Scientist: The starting design is a nanobody, numbered sequentially along its chain: QVQLVETGGGLVQPGGSLKLSCAASGSISNILLMGWYRQAPGKQRELVATMYSDGGTTSEDSVKGRFTISRDNAKNTVYLQMNSLKPEDTAVYYCNAYRGGYDPRAYWGQGTQVTVSS

Its target is a RanBP2-type domain-containing protein from an unclassified Monosporascus, possibly just one domain: MAEEPIRNATKHWACMGPVGDSRCQAGNDIADVRCRKCQKERGEGDEALANDAYGHKIGTFKTRDTVEYDYTAAGNQVNGGPQANGT

Computed backbone of the complex, before any changes:
């Protein structure tokens, strides 16, 4: 469990803050620290998303500016497109 | 699950325009992120433009002012309007969707070729 600064590969984040009885789930540009939908500041539990060749969840935020990276889902690509890892 | 199909690619002269379409199965209003990527031969796929779930958009610096992403929810379709095309825009263009929640998978279309050549 090692958190680290946001890597360059992280292009977006998904807000997982509460909205009523559910989660916000809005996608946001990594440069924006407040969610475009609910205005919550990015923080623990929000999802780090790669938007280069892999385009999916690669970790979970521990603070506004740190992420615990976990690439176990990074290879999951669906629908007949090219391989996620650069082809 | 989501299936994506790109159309609208072709051969165009520098300075020309094309509009790409990405037709999705199911409602695109439930998708966290949709985007257009492109991949030139021998290069990594790169992000071009992003559509957020609230309808907001961004375009990457290499195409800003020239490319615009938009959507038509009634047709379940996302578009990429490409203007002032340059030879360096030549690539296969892919539509991508990320649904989120407990679906961590990236969904890709098969791509559509855009060639900008005199």
């Amino acid at each position: 469990m090692a958190e680290e600064p946001i890597r360059n590969a992280t292009k977006h984040w998904a807000c997982m803050g509460p909205v009523g009885d559910s989660r916000c789930q809005a996608g946001n540009d990594i440069a924006d620290v407040r969610c475009r939908k609910c205005q919550k500041e990015r923080g623990e539990g929000d999802e780090a998303l790669a938007n280069d060749a892999y385009g999916h969840k690669i970790g979970t935020f521990k603070t506004r500016d740190t992420v615990e990276y976990d690439y176990t889902a990074a290879g999951n690509q669906v629908n007949g497109g090219p391989q996620a890892n650069g082809t | 699950q989501v299936q994506l199909v790109e159309t609208g690619g072709g051969l165009v002269q520098p300075g020309g325009s094309l509009k790409l379409s990405c037709a999705a199965s199911g409602s695109i209003s439930n998708i966290l992120l949709m985007g257009w990527y492109r991949q030139a031969p021998g290069k990594q796929r790169e992000l071009v433009a992003t559509m957020y779930s609230d309808g907001g958009t961004t375009s990457e610096d290499s195409v800003k002012g020239r490319f615009t992403i938009s959507r038509d929810n009634a047709k379940n379709t996302v578009y990429l309007q490409m203007n002032s095309l340059k030879p360096e825009d030549t690539a296969v263009y892919y539509c991508n969707a990320y649904r989120g929640g407990y679906d961590p998978r990236a969904y890709w279309g098969q791509g559509t070729q855009v060639t900008v050549s005199s």

How does the binder sit?

Colleague: CDR1 and CDR2 cover target strand residues around H12 and G27. CDR3 reaches the target's E47 and pairs backbones with its V78, while the framework meets its N51 and Q77. All structures and binding effects here are computed, with nothing measured.

Scientist: Does the binder replacement T50I, in CDR2, favour binding or disfavour it?

Colleague: Favours it, in the prediction. Threonine hydrogen-bonds to the target's H12; isoleucine lacks that hydroxyl and packs on its N51 instead. The pose shifts too, bringing binder L33 against target H56, so the gain may reflect the overall fit. This becomes the working design.

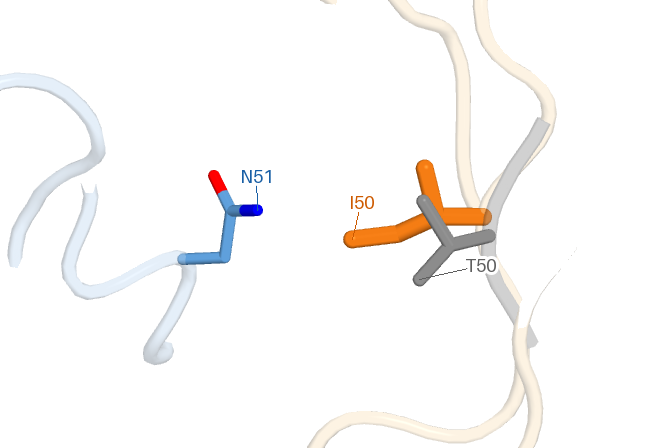
T50I beside target N51, the old binder overlaid on the new pose, with old side chain gray, new orange and target blue. These views use one predicted model apiece and draw its polar contacts as dashes; the discussion ignores those that don't recur across predictions.

Scientist: Is this binder improved by D54N, also in CDR2?

Colleague: It appears not; predicted binding worsens greatly. Aspartate forms a salt bridge with the target's R36 and contacts its A26 and K37. Neutral asparagine leaves no reliable pose, suggesting this design depends on the charge.

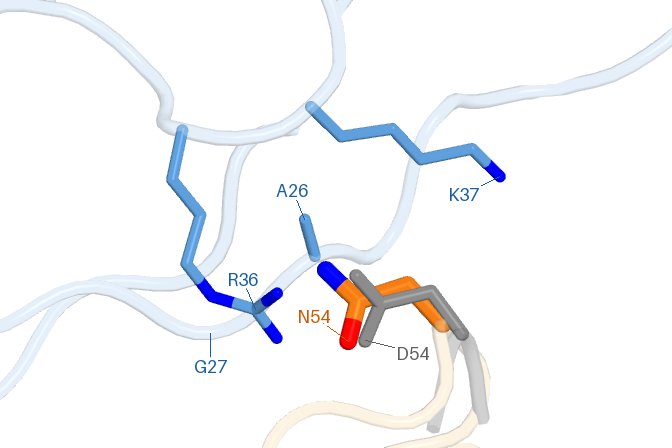
D54N overlaid on the earlier pose, near target A26, R36 and K37.

Scientist: Would Y98Q, in CDR3, be preferred over the working design?

Colleague: No, the working design is predicted to bind far better. Tyrosine hydrogen-bonds to the target's E47 and lies against its H56 and K57. With glutamine the placement is uncertain, perhaps for want of the ring's reach and flat surface.

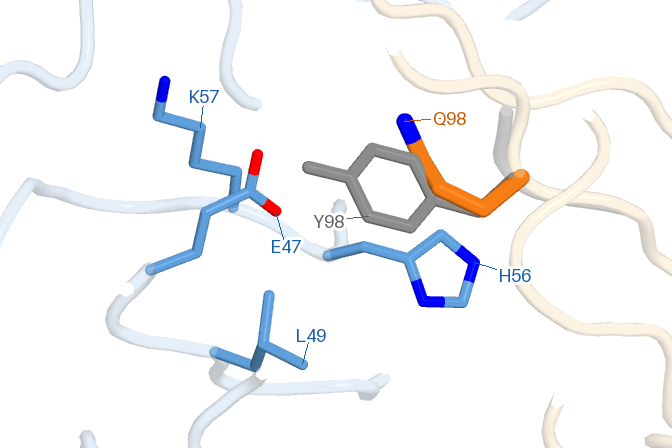
Y98Q overlaid on the earlier pose, near target E47, H56 and K57.

Scientist: What does Y52T, in CDR2, do to affinity?

Colleague: Lowers it sharply, as modelled. Tyrosine rests on the target's G27 and hydrogen-bonds to its N51. Threonine is probably too short to do both, and no dependable pose emerges.

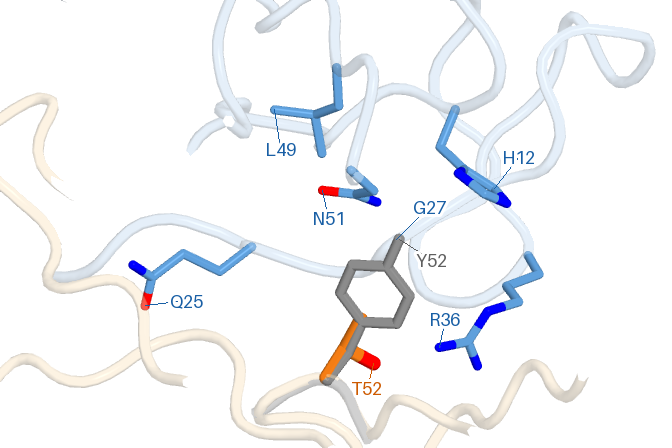
Y52T overlaid on the earlier pose, near target G27 and N51.

Scientist: Is binding stronger or weaker with L32R, in CDR1?

Colleague: Much weaker, by prediction. Leucine nestles against the target's A14 and Q25. A long, charged arginine may suit that small patch poorly, though the pose is too uncertain to tell.

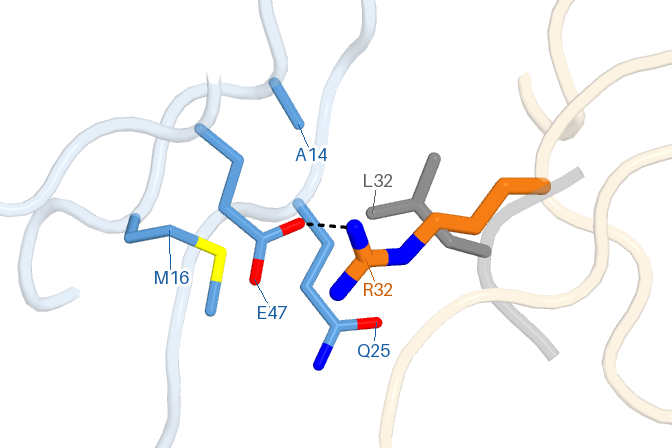
L32R near target A14 and Q25.

Scientist: Does R105E, in CDR3, help or hurt?

Colleague: It is expected to hurt binding badly. Arginine lies along the target's N76 and V78, and glutamate gives no trustworthy pose. Either the shorter chain or the reversed charge could be responsible. The working design still carries only T50I.

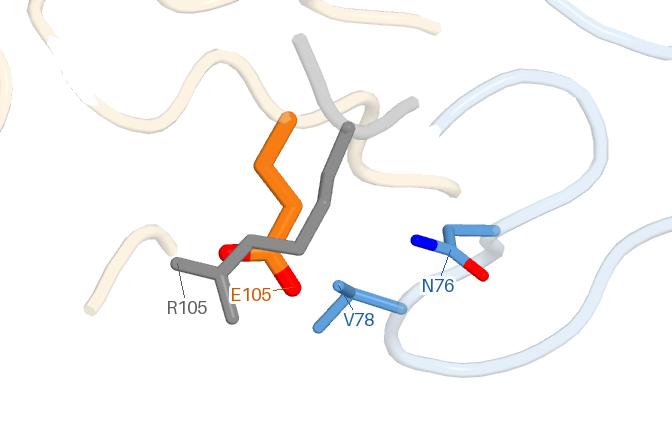
R105E overlaid on the earlier pose, near target N76 and V78.

Scientist: Does G56W, in CDR2, improve the binder?

Colleague: It appears so; predicted binding strengthens. Glycine only grazes the target's R36, whereas tryptophan spreads across its H12, G27, N28, D29 and R36. Binder Y52 also gains a hydrogen bond to target H12. The large ring seems to cover unused surface, and it joins the working design.

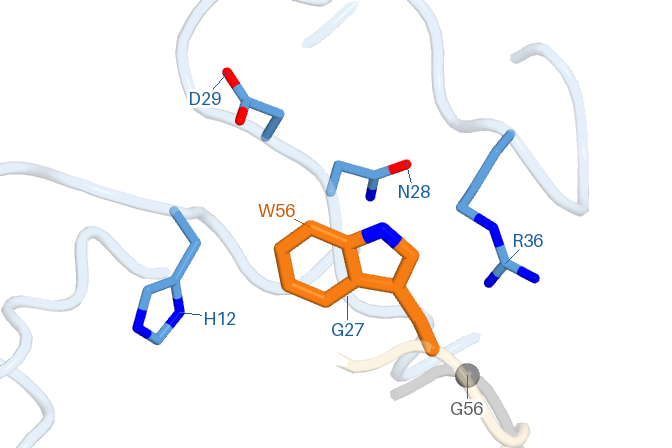
G56W near target H12, G27, N28, D29 and R36.

Scientist: Would G101M, in CDR3, be preferred?

Colleague: No; neither version is predicted to bind better. Glycine's backbone hydrogen-bonds to the target's E47, while methionine gives that up and leans on its R23. The trade looks even, so glycine stays.

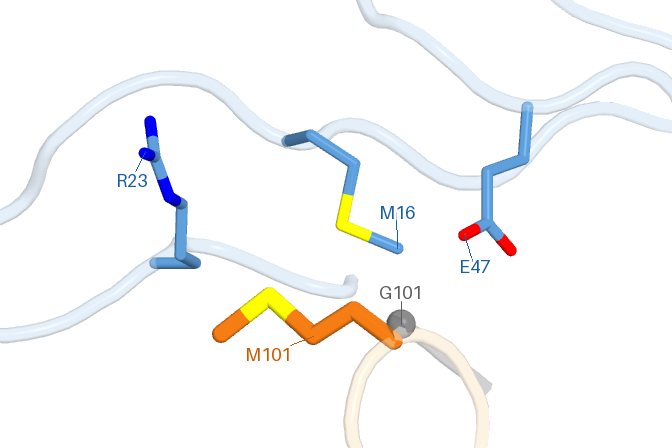
G101M near target R23 and E47.

Scientist: How does Y52K affect affinity?

Colleague: The computed affinity falls steeply. The binder's tyrosine now hydrogen-bonds to target H12 and packs on H12, A26 and G27. Lysine offers length but no flat ring, which may be why the pose is unresolved.

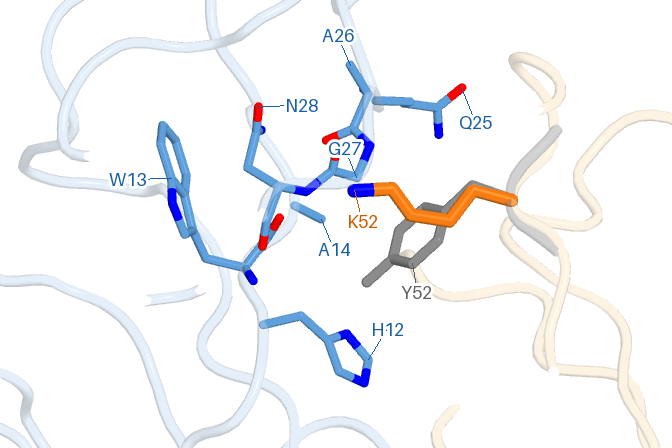
Y52K overlaid on the earlier pose, near target H12, A26 and G27.

Scientist: Stronger or weaker with W56H?

Colleague: Weaker, the prediction says. Of the target patch under tryptophan, histidine keeps only R36, and binder Y52 loses its hold on target H12. The smaller ring probably covers too little.

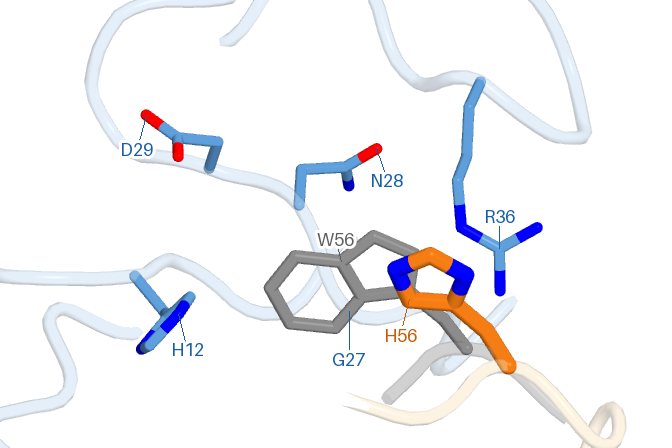
W56H near target H12, G27, N28, D29 and R36.

Scientist: Does Y52I favour binding?

Colleague: It is predicted to disfavour it heavily. Isoleucine cannot make tyrosine's hydrogen bond to target H12, and no convincing pose is found. Hydrophobic bulk alone seems insufficient.

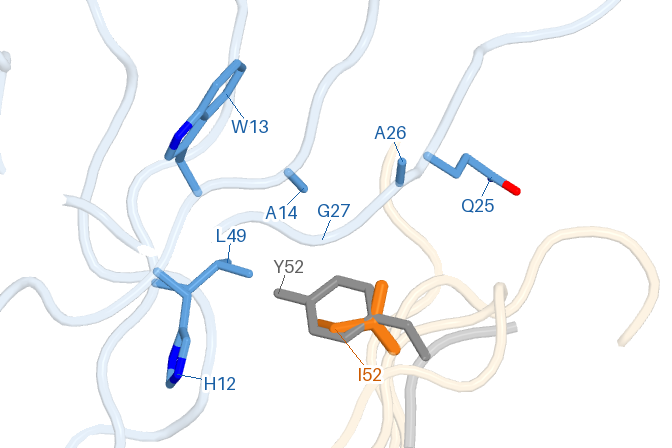
Y52I near target H12, A26 and G27.

Scientist: Is the working design, now carrying T50I and G56W, improved by D54N?

Colleague: It appears so; this time predicted binding improves. Asparagine gives up the salt bridge to target R36, keeps the contact with A26 and hydrogen-bonds to G27's backbone. Binder S53 gains a bond to the backbone of target Q25.

Scientist: Why does this trial differ from the earlier one?

Colleague: Only the binder's W56 is new. It may anchor the loop well enough to make the charge dispensable, letting asparagine donate a hydrogen bond as aspartate cannot. D54N is carried forward.

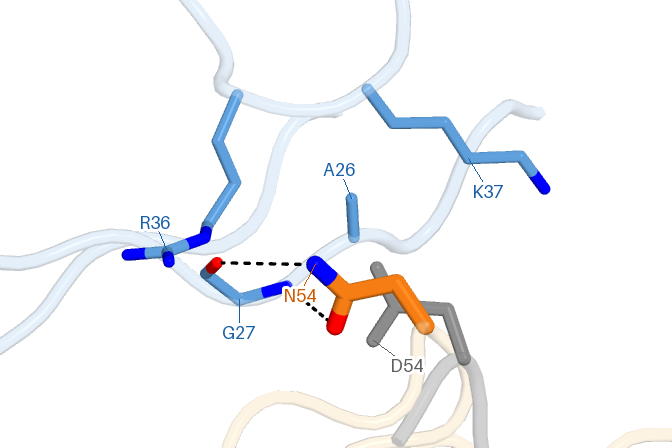
D54N near target A26, G27 and R36.

Scientist: Would Y52F be preferred over the working design?

Colleague: No, its predicted binding is far poorer. Phenylalanine still packs on the target's H12 and G27, but loses the hydrogen bonds to H12 and N51 and the contact with L49. Only the hydroxyl is removed, so tyrosine apparently needs it as well as the ring.

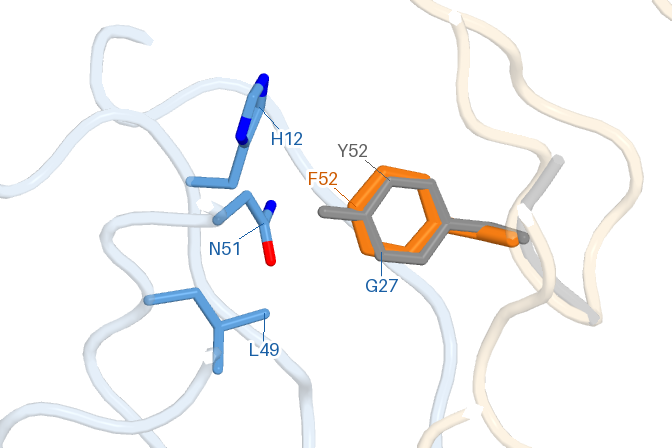
Y52F near target H12, G27, L49 and N51.

Scientist: What does W56F do to affinity?

Colleague: Lowers it, in the model. Phenylalanine covers the target's H12 and G27 through D29 but misses R36, the residue histidine keeps. Binder Y37 also loses contact with target H56. Of the rings tried, only tryptophan spans the whole patch.

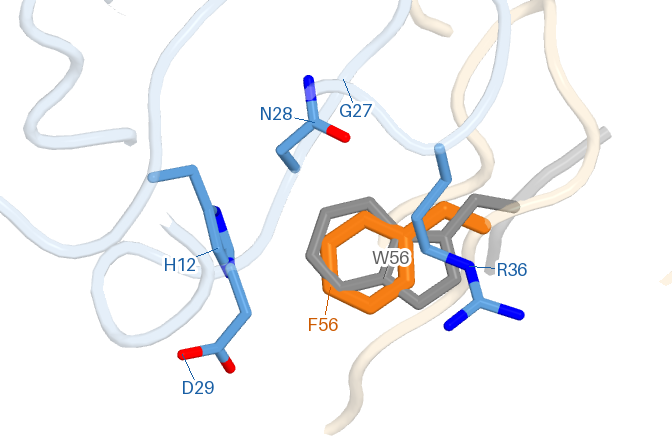
W56F near target H12, G27, N28, D29 and R36.

Scientist: Is I50S stronger or weaker?

Colleague: Far weaker, as computed. Isoleucine presses on the target's N51, while serine makes no lasting contact, and binder Y37 and Y52 both lose hydrogen bonds to N51. Isoleucine's bulk may brace those neighbours.

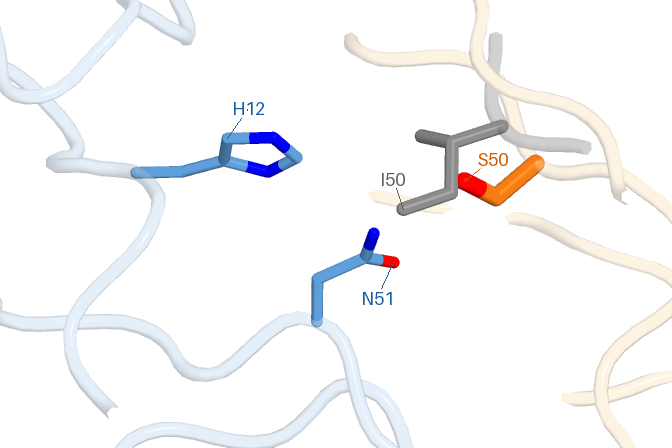
I50S near target H12 and N51.

Scientist: Does L33Y, in CDR1, favour binding or disfavour it?

Colleague: Disfavours it greatly, by prediction. Leucine sits against the target's H56, which tyrosine only brushes, and binder Y37 loses its contacts with target D52. The rigid ring may fit poorly here.

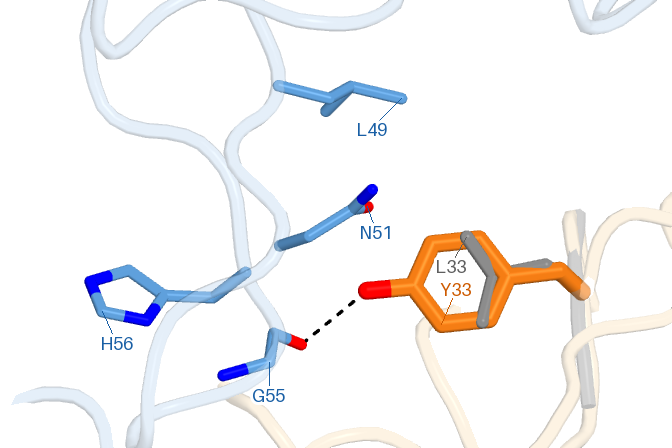
L33Y near target L49, N51 and H56.

Scientist: Is the binder improved by L33F?

Colleague: It appears not; modelled binding is much worse. Phenylalanine just skims the target's L49 and H56, and binder Y37 and I50 lose contacts with target N51. Both rings fare badly, pointing to shape rather than tyrosine's hydroxyl. Leucine stays.

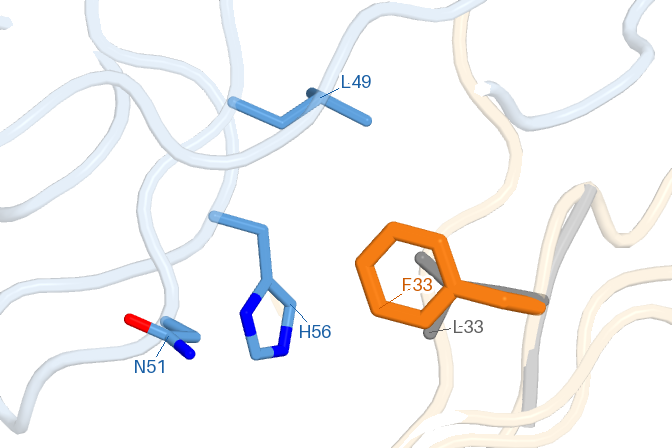
L33F near target L49, N51 and H56.

Scientist: Which design is best overall?

Colleague: The one combining T50I, G56W and D54N, which has a confidently modelled interface and is predicted to bind far better than the start: QVQLVETGGGLVQPGGSLKLSCAASGSISNILLMGWYRQAPGKQRELVAIMYSNGWTTSEDSVKGRFTISRDNAKNTVYLQMNSLKPEDTAVYYCNAYRGGYDPRAYWGQGTQVTVSS

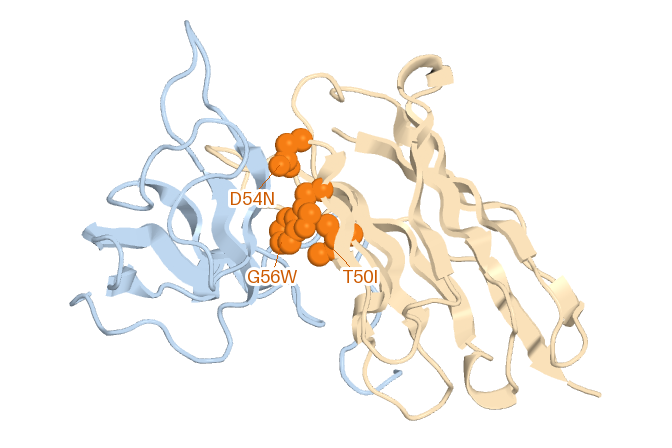
The final complex, target pale blue and binder pale orange, with changed side chains as orange spheres.

Scientist: So what does this target want from a binder?

Colleague: The predictions favour a CDR2 with isoleucine at 50 against target N51, tyrosine at 52 bonding to target H12 and N51, and tryptophan at 56 reaching from target H12 to R36. At 54 they prefer asparagine with that tryptophan present, and aspartate with glycine in its place.

They also favour keeping the binder's L32, L33, Y98 and R105, while 101 tolerates methionine. Binder Y37, A106 and W108 hydrogen-bond to the target as well, though no trial tests them. They argue against serine at 50, losing the ring or hydroxyl at 52, smaller rings at 56, aromatics at 33, arginine at 32, glutamine at 98 and glutamate at 105.